The target is the lytic transglycosylase catalytic protein from Geovibrionaceae, or possibly one domain of it.

Target sequence: MYHLAKHIVLVAGLGLVTSSDEEIDRLVLNASQKYGADPKLIHIMINVESKGRQFAISRTGAMGLMQVMPTTFFDIADGDPFLAEDNIDAGVRYFTTQYRRFKRIDLALAAYNAGPQRVKDGKVPDFGETRHYIKRIMDVYVNTD

Starting antibody Fv, numbered sequentially along each chain: VH: QVQLQESGPGLVKPSETLSLTCTVSGFSVKYNDLHWVRQAPGKGLEWLGVIEDDGNTDYNTPFTSRLTISVDTSKNQFSLKLSSVTAADTAVYYCARMILLYFGHWGQGTLVTVSS VL: EIVLTQSPDFQSVTPKEKVTITCRASQSVSYNLHWYQQKPDQSPKLLIKHAKVLESGIPSRFSGSGSGTDFTLTINSLEAEDAATYYCQQSLEDPWTFGQGTKLEIK

A model of the two together, with the target as the first chain:
């Protein structure tokens, strides 16, 4: 949490400009190319996770555009979870780790939302929030051009 | 721009080892699952195997005793070795990058002919 | 191993026609089914991912449908450059498998 407190103070004290939509698009493309993901899917995840709000903090402490938990972020990254580049890089890396582990997009989304320990026996866990999360993302992903 | 390019000998004698290298640009082999797929002349696509981002390999069942896939992160390359080849191993060999469980990027392919 | 069976193996088609190619899986693969186009002497090119999602840069005359075991690739107004062999590929489980291919020729 000390990294969160530091970055909150920086943003509040300086009135820093958030990343533009064009910069977010570039960052999503770069991370997707780096880790092997579809930028379309990542944009949908960002919209579901934070509505594109770079400084979002959930009730449970999930941080930034891709709502990465502090323990996850600081296990895989050294940067700032409220800088768009660092958050997207960590979020895409974490997601692609889940899809390589579980070999299905619905299971990877379940692991991203609920934690990989909750994905057992090759099944999406029977949690309403997690099933709704997967449905929101997959309905847009498979049904939009 | 993402690019994969196969290289290696186009002619290999029976019983010898077929050896190919895929040179990658536009992404790092370090963070990716990297595959080999082949296509015998006039035939369909056959998955050979993968080297995953953690170095683990998985080979299609008919090839488990003859196939080795390896990676060289310093050169941004990965390689295929297929031992004890026969005429049945004559094919165009493709390297490919898997993205969300589909093959989003392919090399141009290289024909390898197994003949005396 | 999951077997993918395409139909037809071969089809001779006229420009501007609607063309349908099917892929049947030996067991459910959910949406883990992808379509590729391969022109002579070229590598495969991704058209449709996850049954229905059009790849960036692919013309909108191409579309995919289905889930589970029965999948369809549709070309709504065939163009001459669409003469190629089309493959489906499943990604539910190892080994990754491809359909046998459907060759389209222009009349």
């Amino acid at each position: 949490m000390y990294h969160l407190a530091k970055h909150i103070v920086l943003v509040a004290g300086l009135g820093l400009v958030t990343s533009s939509d064009e910069e977010i698009d570039r960052l999503v493309l770069n991370a997707s190319q780096k880790y092997g993901a579809d930028p379309k899917l990542i944009h949908i995840m960002i919209n579901v996770e934070s509505k594109g709000r770079q400084f979002a903090i959930s009730r449970t402490g999930a941080m930034g555009l891709m709502q990465v938990m502090p323990t996850t972020f600081f296990d895989i990254a050294d940067g700032d979870p409220f800088l768009a580049e660092d958050n997207i890089d960590a979020g895409v890396r974490y997601f692609t780790t889940q899809y390589r582990r579980f070999k299905r997009i619905d299971l990877a989304l379940a692991a991203y939302n609920a934690g990989p320990q909750r994905v057992k026996d090759g099944k999406v866990p029977d949690f309403g929030e997690t099933r709704h999360y997967i449905k929101r993302i997959m309905d847009v992903y498979v049904n939009t051009d | 721009q993402v690019q994969l390019q196969e290289s290696g000998p186009g002619l290999v004698k029976p019983s010898e080892t077929l050896s190919l290298t895929c040179t990658v640009s536009g992404f790092s082999v370090k963070y990716n699952d990297l595959h080999w797929v082949r296509q015998a002349p006039g035939k369909g696509l056959e998955w050979l195997g993968v080297i995953e981002d953690d170095g683990n390999t998985d080979y299609n069942t008919p090839f488990t005793s003859r196939l080795t896939i390896s990676v060289d992160t310093s050169k941004n390359q990965f390689s295929l070795k297929l031992s004890s080849v026969t005429a049945a191993d004559t094919a165009v060999y493709y390297c490919a990058r898997m993205i969300l469980l589909y093959f989003g990027h392919w090399g141009q392919g290289t024909l390898v002919t197994v003949s005396s | 191993e999951i077997v993918l069976t395409q139909s037809p193996d071969f089809q001779s088609v006229t420009p501007k026609e609607k063309v349908t190619i099917t892929c049947r899986a030996s067991q459910s693969v959910s949406y883990n089914l992808h379509w590729y186009q391969q022109k002579p002497d070229q590598s495969p090119k991704l058209l449709i991912k996850h049954a229905k999602v059009l790849e960036s840069g692919i013309p909108s005359r191409f579309s995919g449908s289905g889930s589970g075991t029965d999948f369809t690739l549709t070309i709504n107004s065939l163009e001459a450059e669409d003469a190629a062999t089309y493959y489906c590929q499943q990604s539910l489980e190892d080994p990754w498998t491809f359909g046998q291919g459907t060759k389209l020729e222009i009349k």

Nothing here has been measured: all structures and effects on binding are a model's predictions.

The first variant is heavy R97->G. This CDR-H3 arginine donates a hydrogen bond to the backbone of target Q33. Introducing glycine is predicted to leave binding about the same, so the starting design remains the baseline, the best design so far. Position 97 loses its hold on the target and heavy L100 loses target I105, but heavy N32 now rests against target Y35 and hydrogen-bonds to the backbone of target G36. The gains plausibly offset the losses.

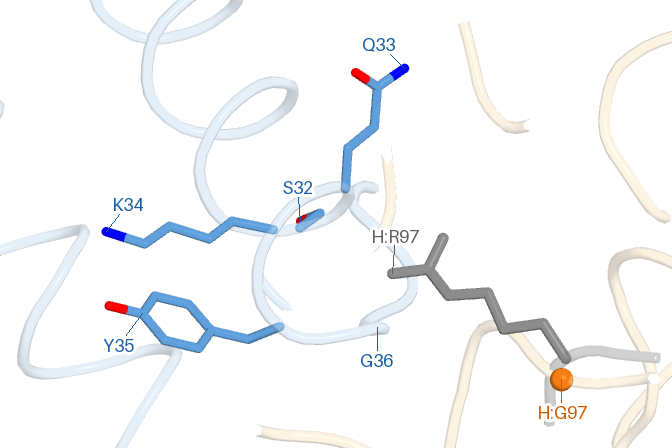
Heavy R97->G near target Q33, Y35 and G36, with the old side chain in gray, the new one in orange and target residues in blue. In every panel, a dashed line is a polar contact in that particular model; the text follows the consensus of the predictions, so the two can differ.

Next comes heavy N32->Y + heavy L100->I + light V53->Y. In the baseline, heavy N32 grazes target K34, Y35 and G36, heavy L100 nestles among target A37, D38, F95, Y99 and I105, and light V53 lies against target Y141 and V142. Introduced into this binder, the combination is a large predicted setback. The model cannot place the antibody reliably, so there are no new contacts to read. Either tyrosine could crowd its site, or isoleucine's branch near the backbone could fit poorly.

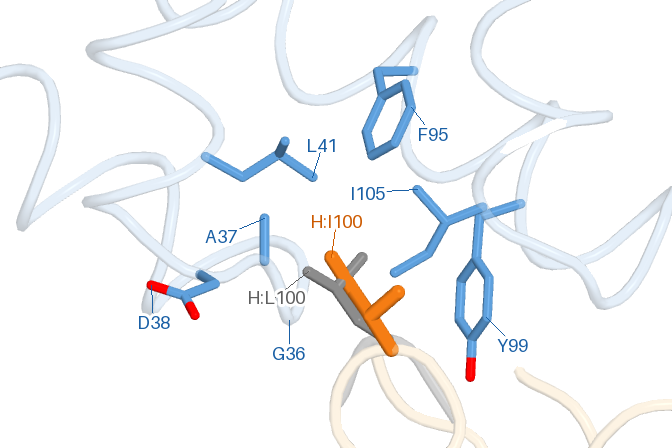
Heavy L100->I among target A37, D38, F95, Y99 and I105.

Now take heavy N32->E alone, at the CDR-H1 position that skims target K34, Y35 and G36. Relative to the baseline, this variant is expected to bind far worse, and no dependable complex emerges. The site may have little room for a longer side chain, and partly burying a carboxylate would add a cost.

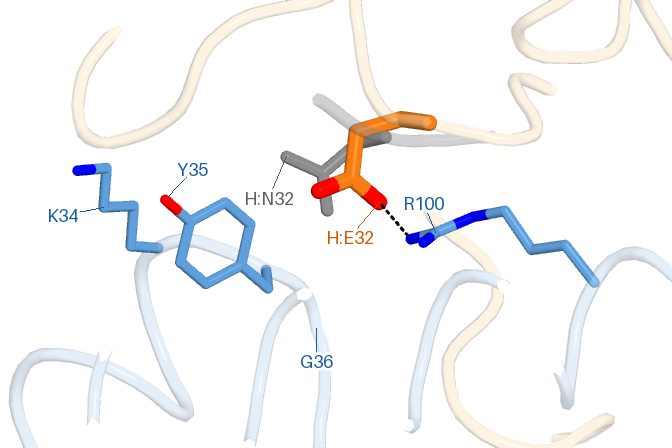
Heavy N32->E beside target K34, Y35 and G36.

Consider heavy Y31->E + heavy D53->W + light K52->N. Heavy Y31 leans on target K34 and Y35, heavy D53 forms a salt bridge with target R100, and light K52 contacts target V142. In terms of predicted binding, this is a long step backward from the baseline. The binding geometry becomes uncertain. Giving up an aromatic contact and a salt bridge together is a plausible cause, although no single edit can be blamed.

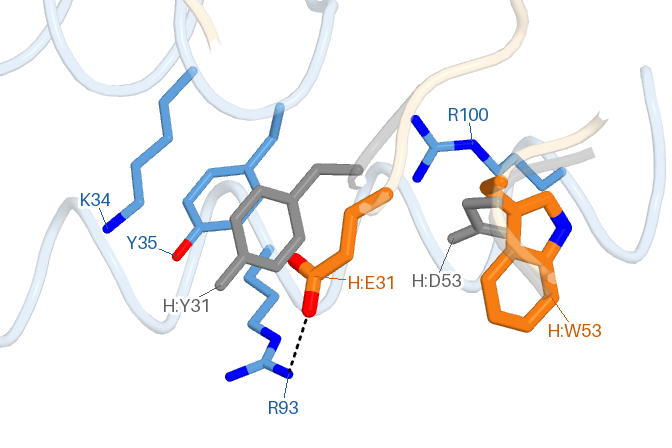
Heavy Y31->E + heavy D53->W with target K34, Y35, R93 and R100.

Heavy Y102->K changes a CDR-H3 tyrosine that only brushes target D38. After this edit, the computed affinity is much lower, and the antibody finds no convincing position on the target. So faint a contact does not explain the loss. The ring may instead support the shape of CDR-H3, a role that lysine would fill poorly even with an aspartate nearby.

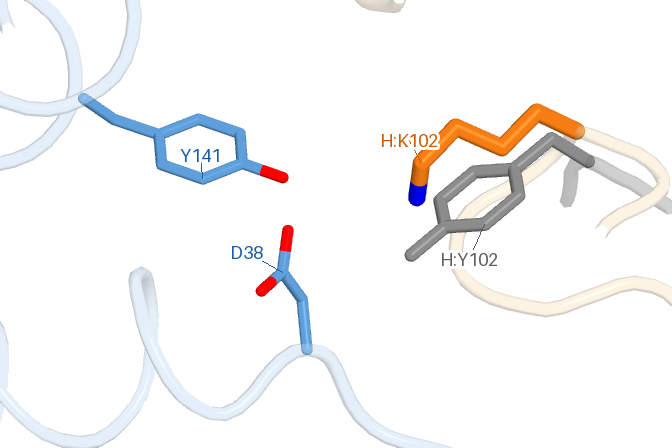
Heavy Y102->K with target D38 and Y141.

Another variant combines heavy L34->F + heavy M98->L + light K52->L. Heavy L34 has no lasting target contact, heavy M98 just reaches target Y99, and light K52 sits against target V142. In this mutant, predicted binding is enhanced, and all three edits enter the baseline. Heavy F34 still makes no lasting contact, heavy L98 grazes target G36 and Y99, and light L52 stays on target V142. Elsewhere, light N32 gains a hydrogen bond to the backbone of target K103, while heavy L100 loses target I105. Leucine may suit the nonpolar valine better than lysine does, or the heavy edits may adjust the loops from within; their shares cannot be separated.

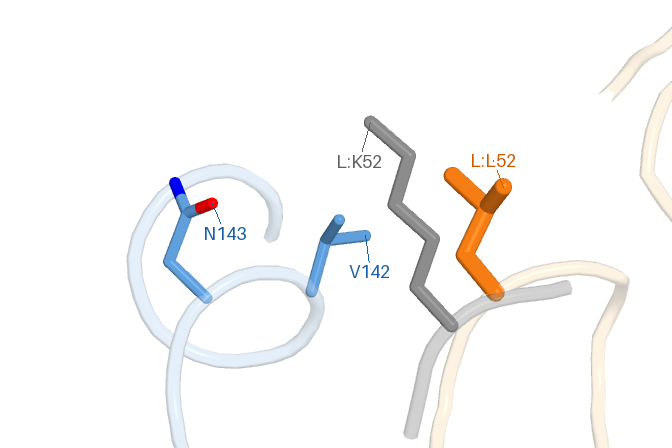
Light K52->L next to target V142 and N143.

On this baseline, try heavy G26->Q + heavy D53->E + light V53->Y. The backbone of heavy G26 hydrogen-bonds to target Q33, heavy D53 pairs with target R100, and light V53 contacts target Y141 and V142. Introducing these edits is predicted to lower binding sharply, and it leaves no trustworthy structure. Light V53->Y has now appeared in two severe losses, which suggests that the ring is too bulky there, though both variants carry other edits.

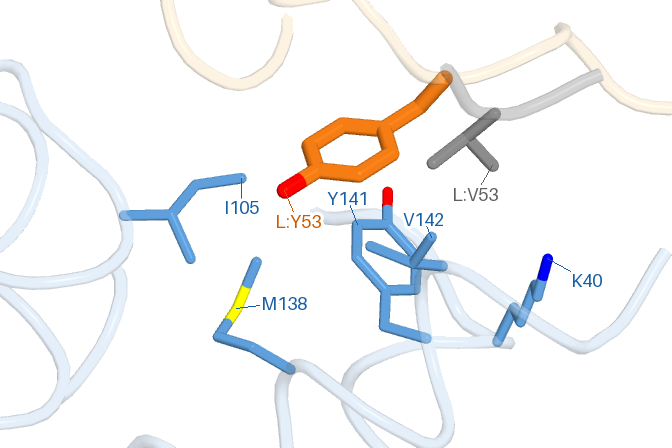
Light V53->Y near target K40, Y141 and V142.

Next is heavy G26->E + heavy L98->H + light N32->L. Heavy G26 bonds through its backbone to target Q33, heavy L98 lightly meets target G36 and Y99, and light N32 bonds to the backbone of target K103. In this binder, the set is a setback for modelled binding. Both hydrogen bonds disappear, heavy H98 makes no lasting contact, and heavy V2 leaves target Q33, although heavy L100 gains target F95. Leucine's side chain cannot hydrogen-bond, and replacing glycine may restrict the backbone, so the lost bonds are a reasonable explanation.

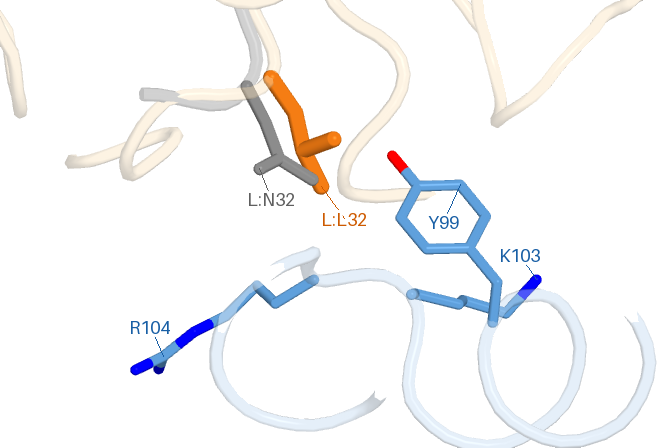
Light N32->L with target Y99, K103 and R104.

Now consider heavy D53->G + heavy L100->Y + light L92->M. Heavy D53 supplies a salt bridge to target R100, and light L92 rests on target R104. Heavy L100 contacts target A37, D38 and Y99, and its backbone bonds to target G36 and Y99. Relative to the baseline, the variant is predicted to bind worse. Heavy Y100 reaches target L41 and F95 and trades the bond to target Y99 for one to the backbone of target D38. Heavy G53 and light M92, however, disengage, which may outweigh whatever the tyrosine adds.

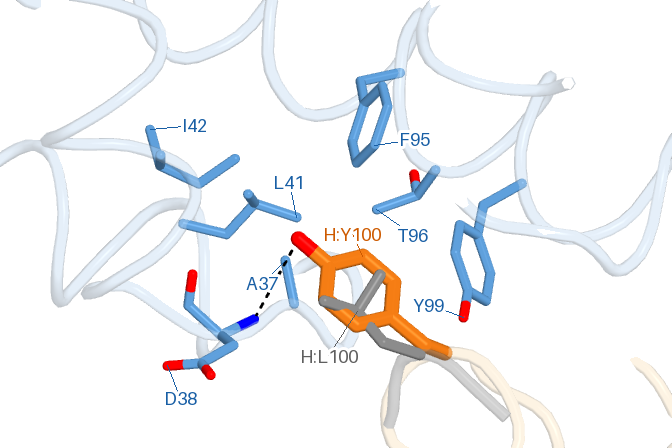
Heavy L100->Y among target A37, D38, L41, F95 and Y99.

The following variant is heavy L98->G + heavy Y102->L + light V53->I. Heavy L98 skims target G36 and Y99, heavy Y102 skims target D38, and light V53 lies against target Y141 and V142. For computed binding, this is a step backward from the baseline. Both heavy positions lose their faint contacts, and light I53 keeps only target Y141. Weaker support for CDR-H3 would fit both this result and heavy Y102->K, though losing the contact with target V142 may also matter.

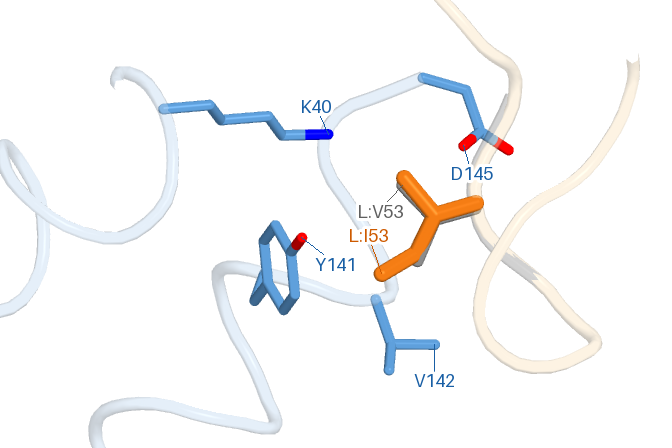
Light V53->I beside target Y141, V142 and D145.

Heavy D53->E on its own lengthens the CDR-H2 acid that pairs with target R100. After this edit, the predicted affinity is higher, and heavy E53 joins the baseline. The glutamate lies against target R100 without the salt bridge, and heavy G26 loses its bond to target Q33, so the contacts do not explain the gain. The result does suggest that the earlier loss involving this edit came from its companions or from the combination.

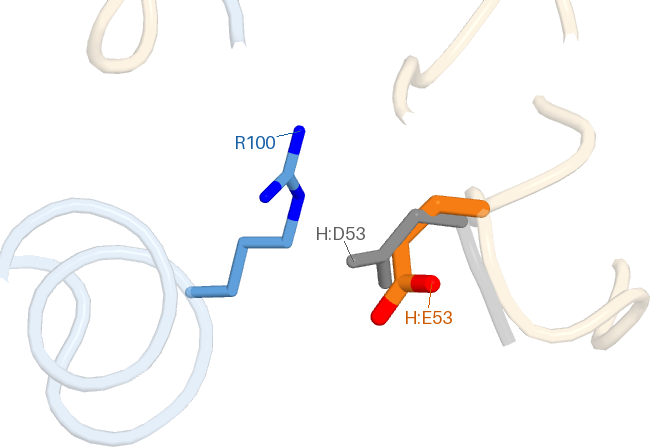
Heavy D53->E next to target R100.

Heavy L100->Q puts an amide where leucine contacts target A37, D38 and Y99 and shares a backbone hydrogen bond with target G36. The mutant shows enhanced binding in the prediction and becomes the baseline. Glutamine keeps those interactions and adds hydrogen bonds to the backbone of target D38 and to target Y141, while heavy L101 picks up target R104. This partly nonpolar pocket evidently offers polar partners too, and glutamine seems long enough to reach them.

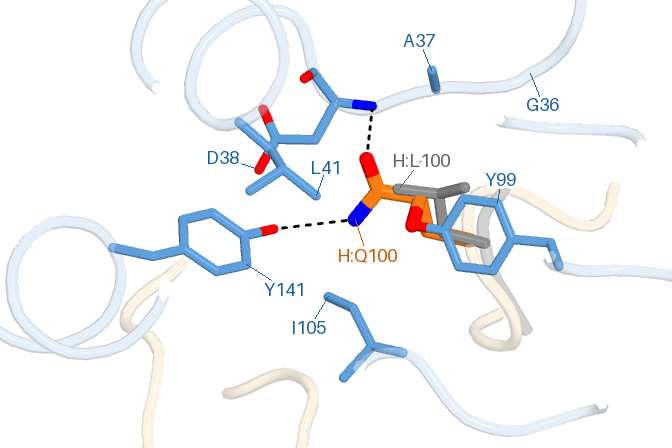
Heavy L100->Q among target G36, A37, D38, Y99 and Y141.

Now take heavy D33->H + heavy F34->L + heavy Q100->S. In the baseline, heavy D33 forms a salt bridge with target R100, heavy F34 has no lasting target contact, and heavy Q100 bonds to target G36, D38 and Y141. Introducing these edits is expected to lower binding. Heavy H33 still touches target R100, but the salt bridge passes to heavy E53, and heavy E52 loses its bridge to target K103. Heavy S100 retains only the bond to target G36 and contact with target Y99. Serine is probably too short for the pocket, though the other edits may contribute.

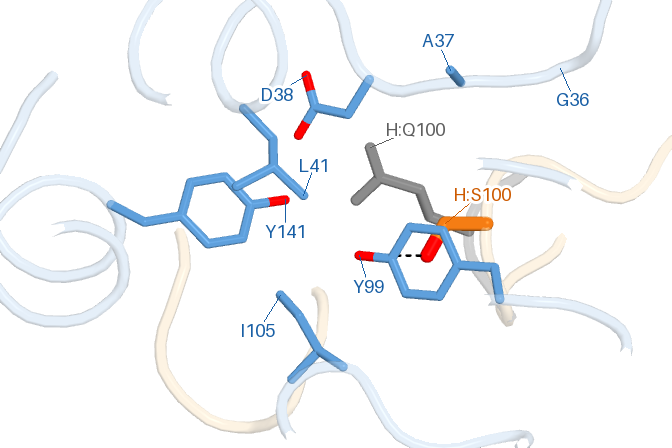
Heavy Q100->S with target G36, D38, Y99 and Y141.

Heavy Q100->V changes only the glutamine that contacts target A37 and Y99 and bonds to target G36, D38 and Y141. Introduced into this binder, it is a major setback for predicted binding. Valine touches just target A37 and Y99, and even the backbone bond to target G36 is gone. Its short, nonpolar side chain cannot replace the amide, and its early branch may disturb the loop, as isoleucine's might have.

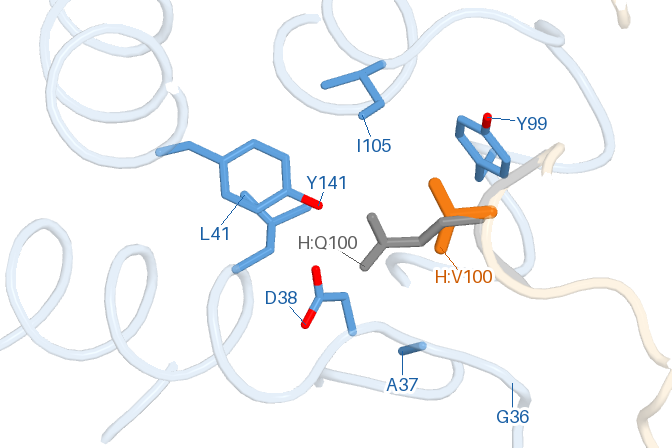
Heavy Q100->V with target G36, A37, D38, Y99 and Y141.

The best design overall carries heavy L34->F + heavy D53->E + heavy M98->L + heavy L100->Q + light K52->L. It is predicted to bind far better than the start, and its interface is modelled with confidence.

Final sequence: VH: QVQLQESGPGLVKPSETLSLTCTVSGFSVKYNDFHWVRQAPGKGLEWLGVIEEDGNTDYNTPFTSRLTISVDTSKNQFSLKLSSVTAADTAVYYCARLIQLYFGHWGQGTLVTVSS VL: EIVLTQSPDFQSVTPKEKVTITCRASQSVSYNLHWYQQKPDQSPKLLIKHALVLESGIPSRFSGSGSGTDFTLTINSLEAEDAATYYCQQSLEDPWTFGQGTKLEIK

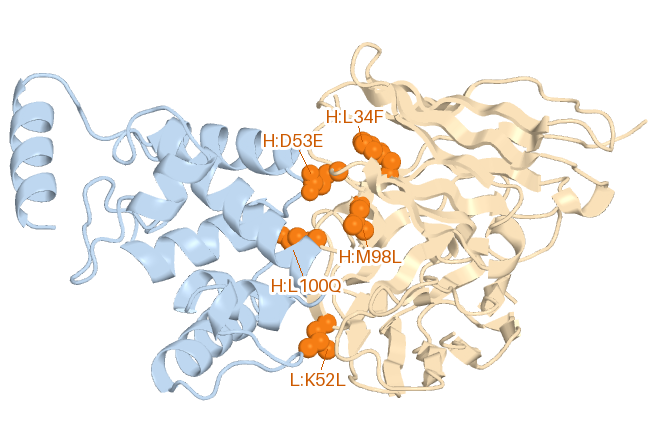
The whole final complex, with the target in pale blue, the binder in pale orange and side chains that differ from the start as orange spheres.

What does this target want from a binder? At heavy 100, the predictions favor glutamine, which can lie against target A37 and Y99 while hydrogen-bonding to target D38 and Y141. Around it they favor complementary charges: acids at heavy 33, 52 and 53 facing target R100 and K103, with glutamate preferred at 53, and light K49 facing target D38. The favored design also covers target Y141 and V142 with modest nonpolar side chains at light 52 and 53. It keeps heavy Y31 against target K34 and Y35, light L92 against target R104, and asparagine at position 32 of both chains for bonds to the target backbone.

The predictions argue most directly against valine at heavy 100, glutamate at heavy 32 and lysine at heavy 102. Less certainly, because the evidence comes from combined edits, they discourage serine at heavy 100, enlarging light V53, and replacing heavy G26 or light N32.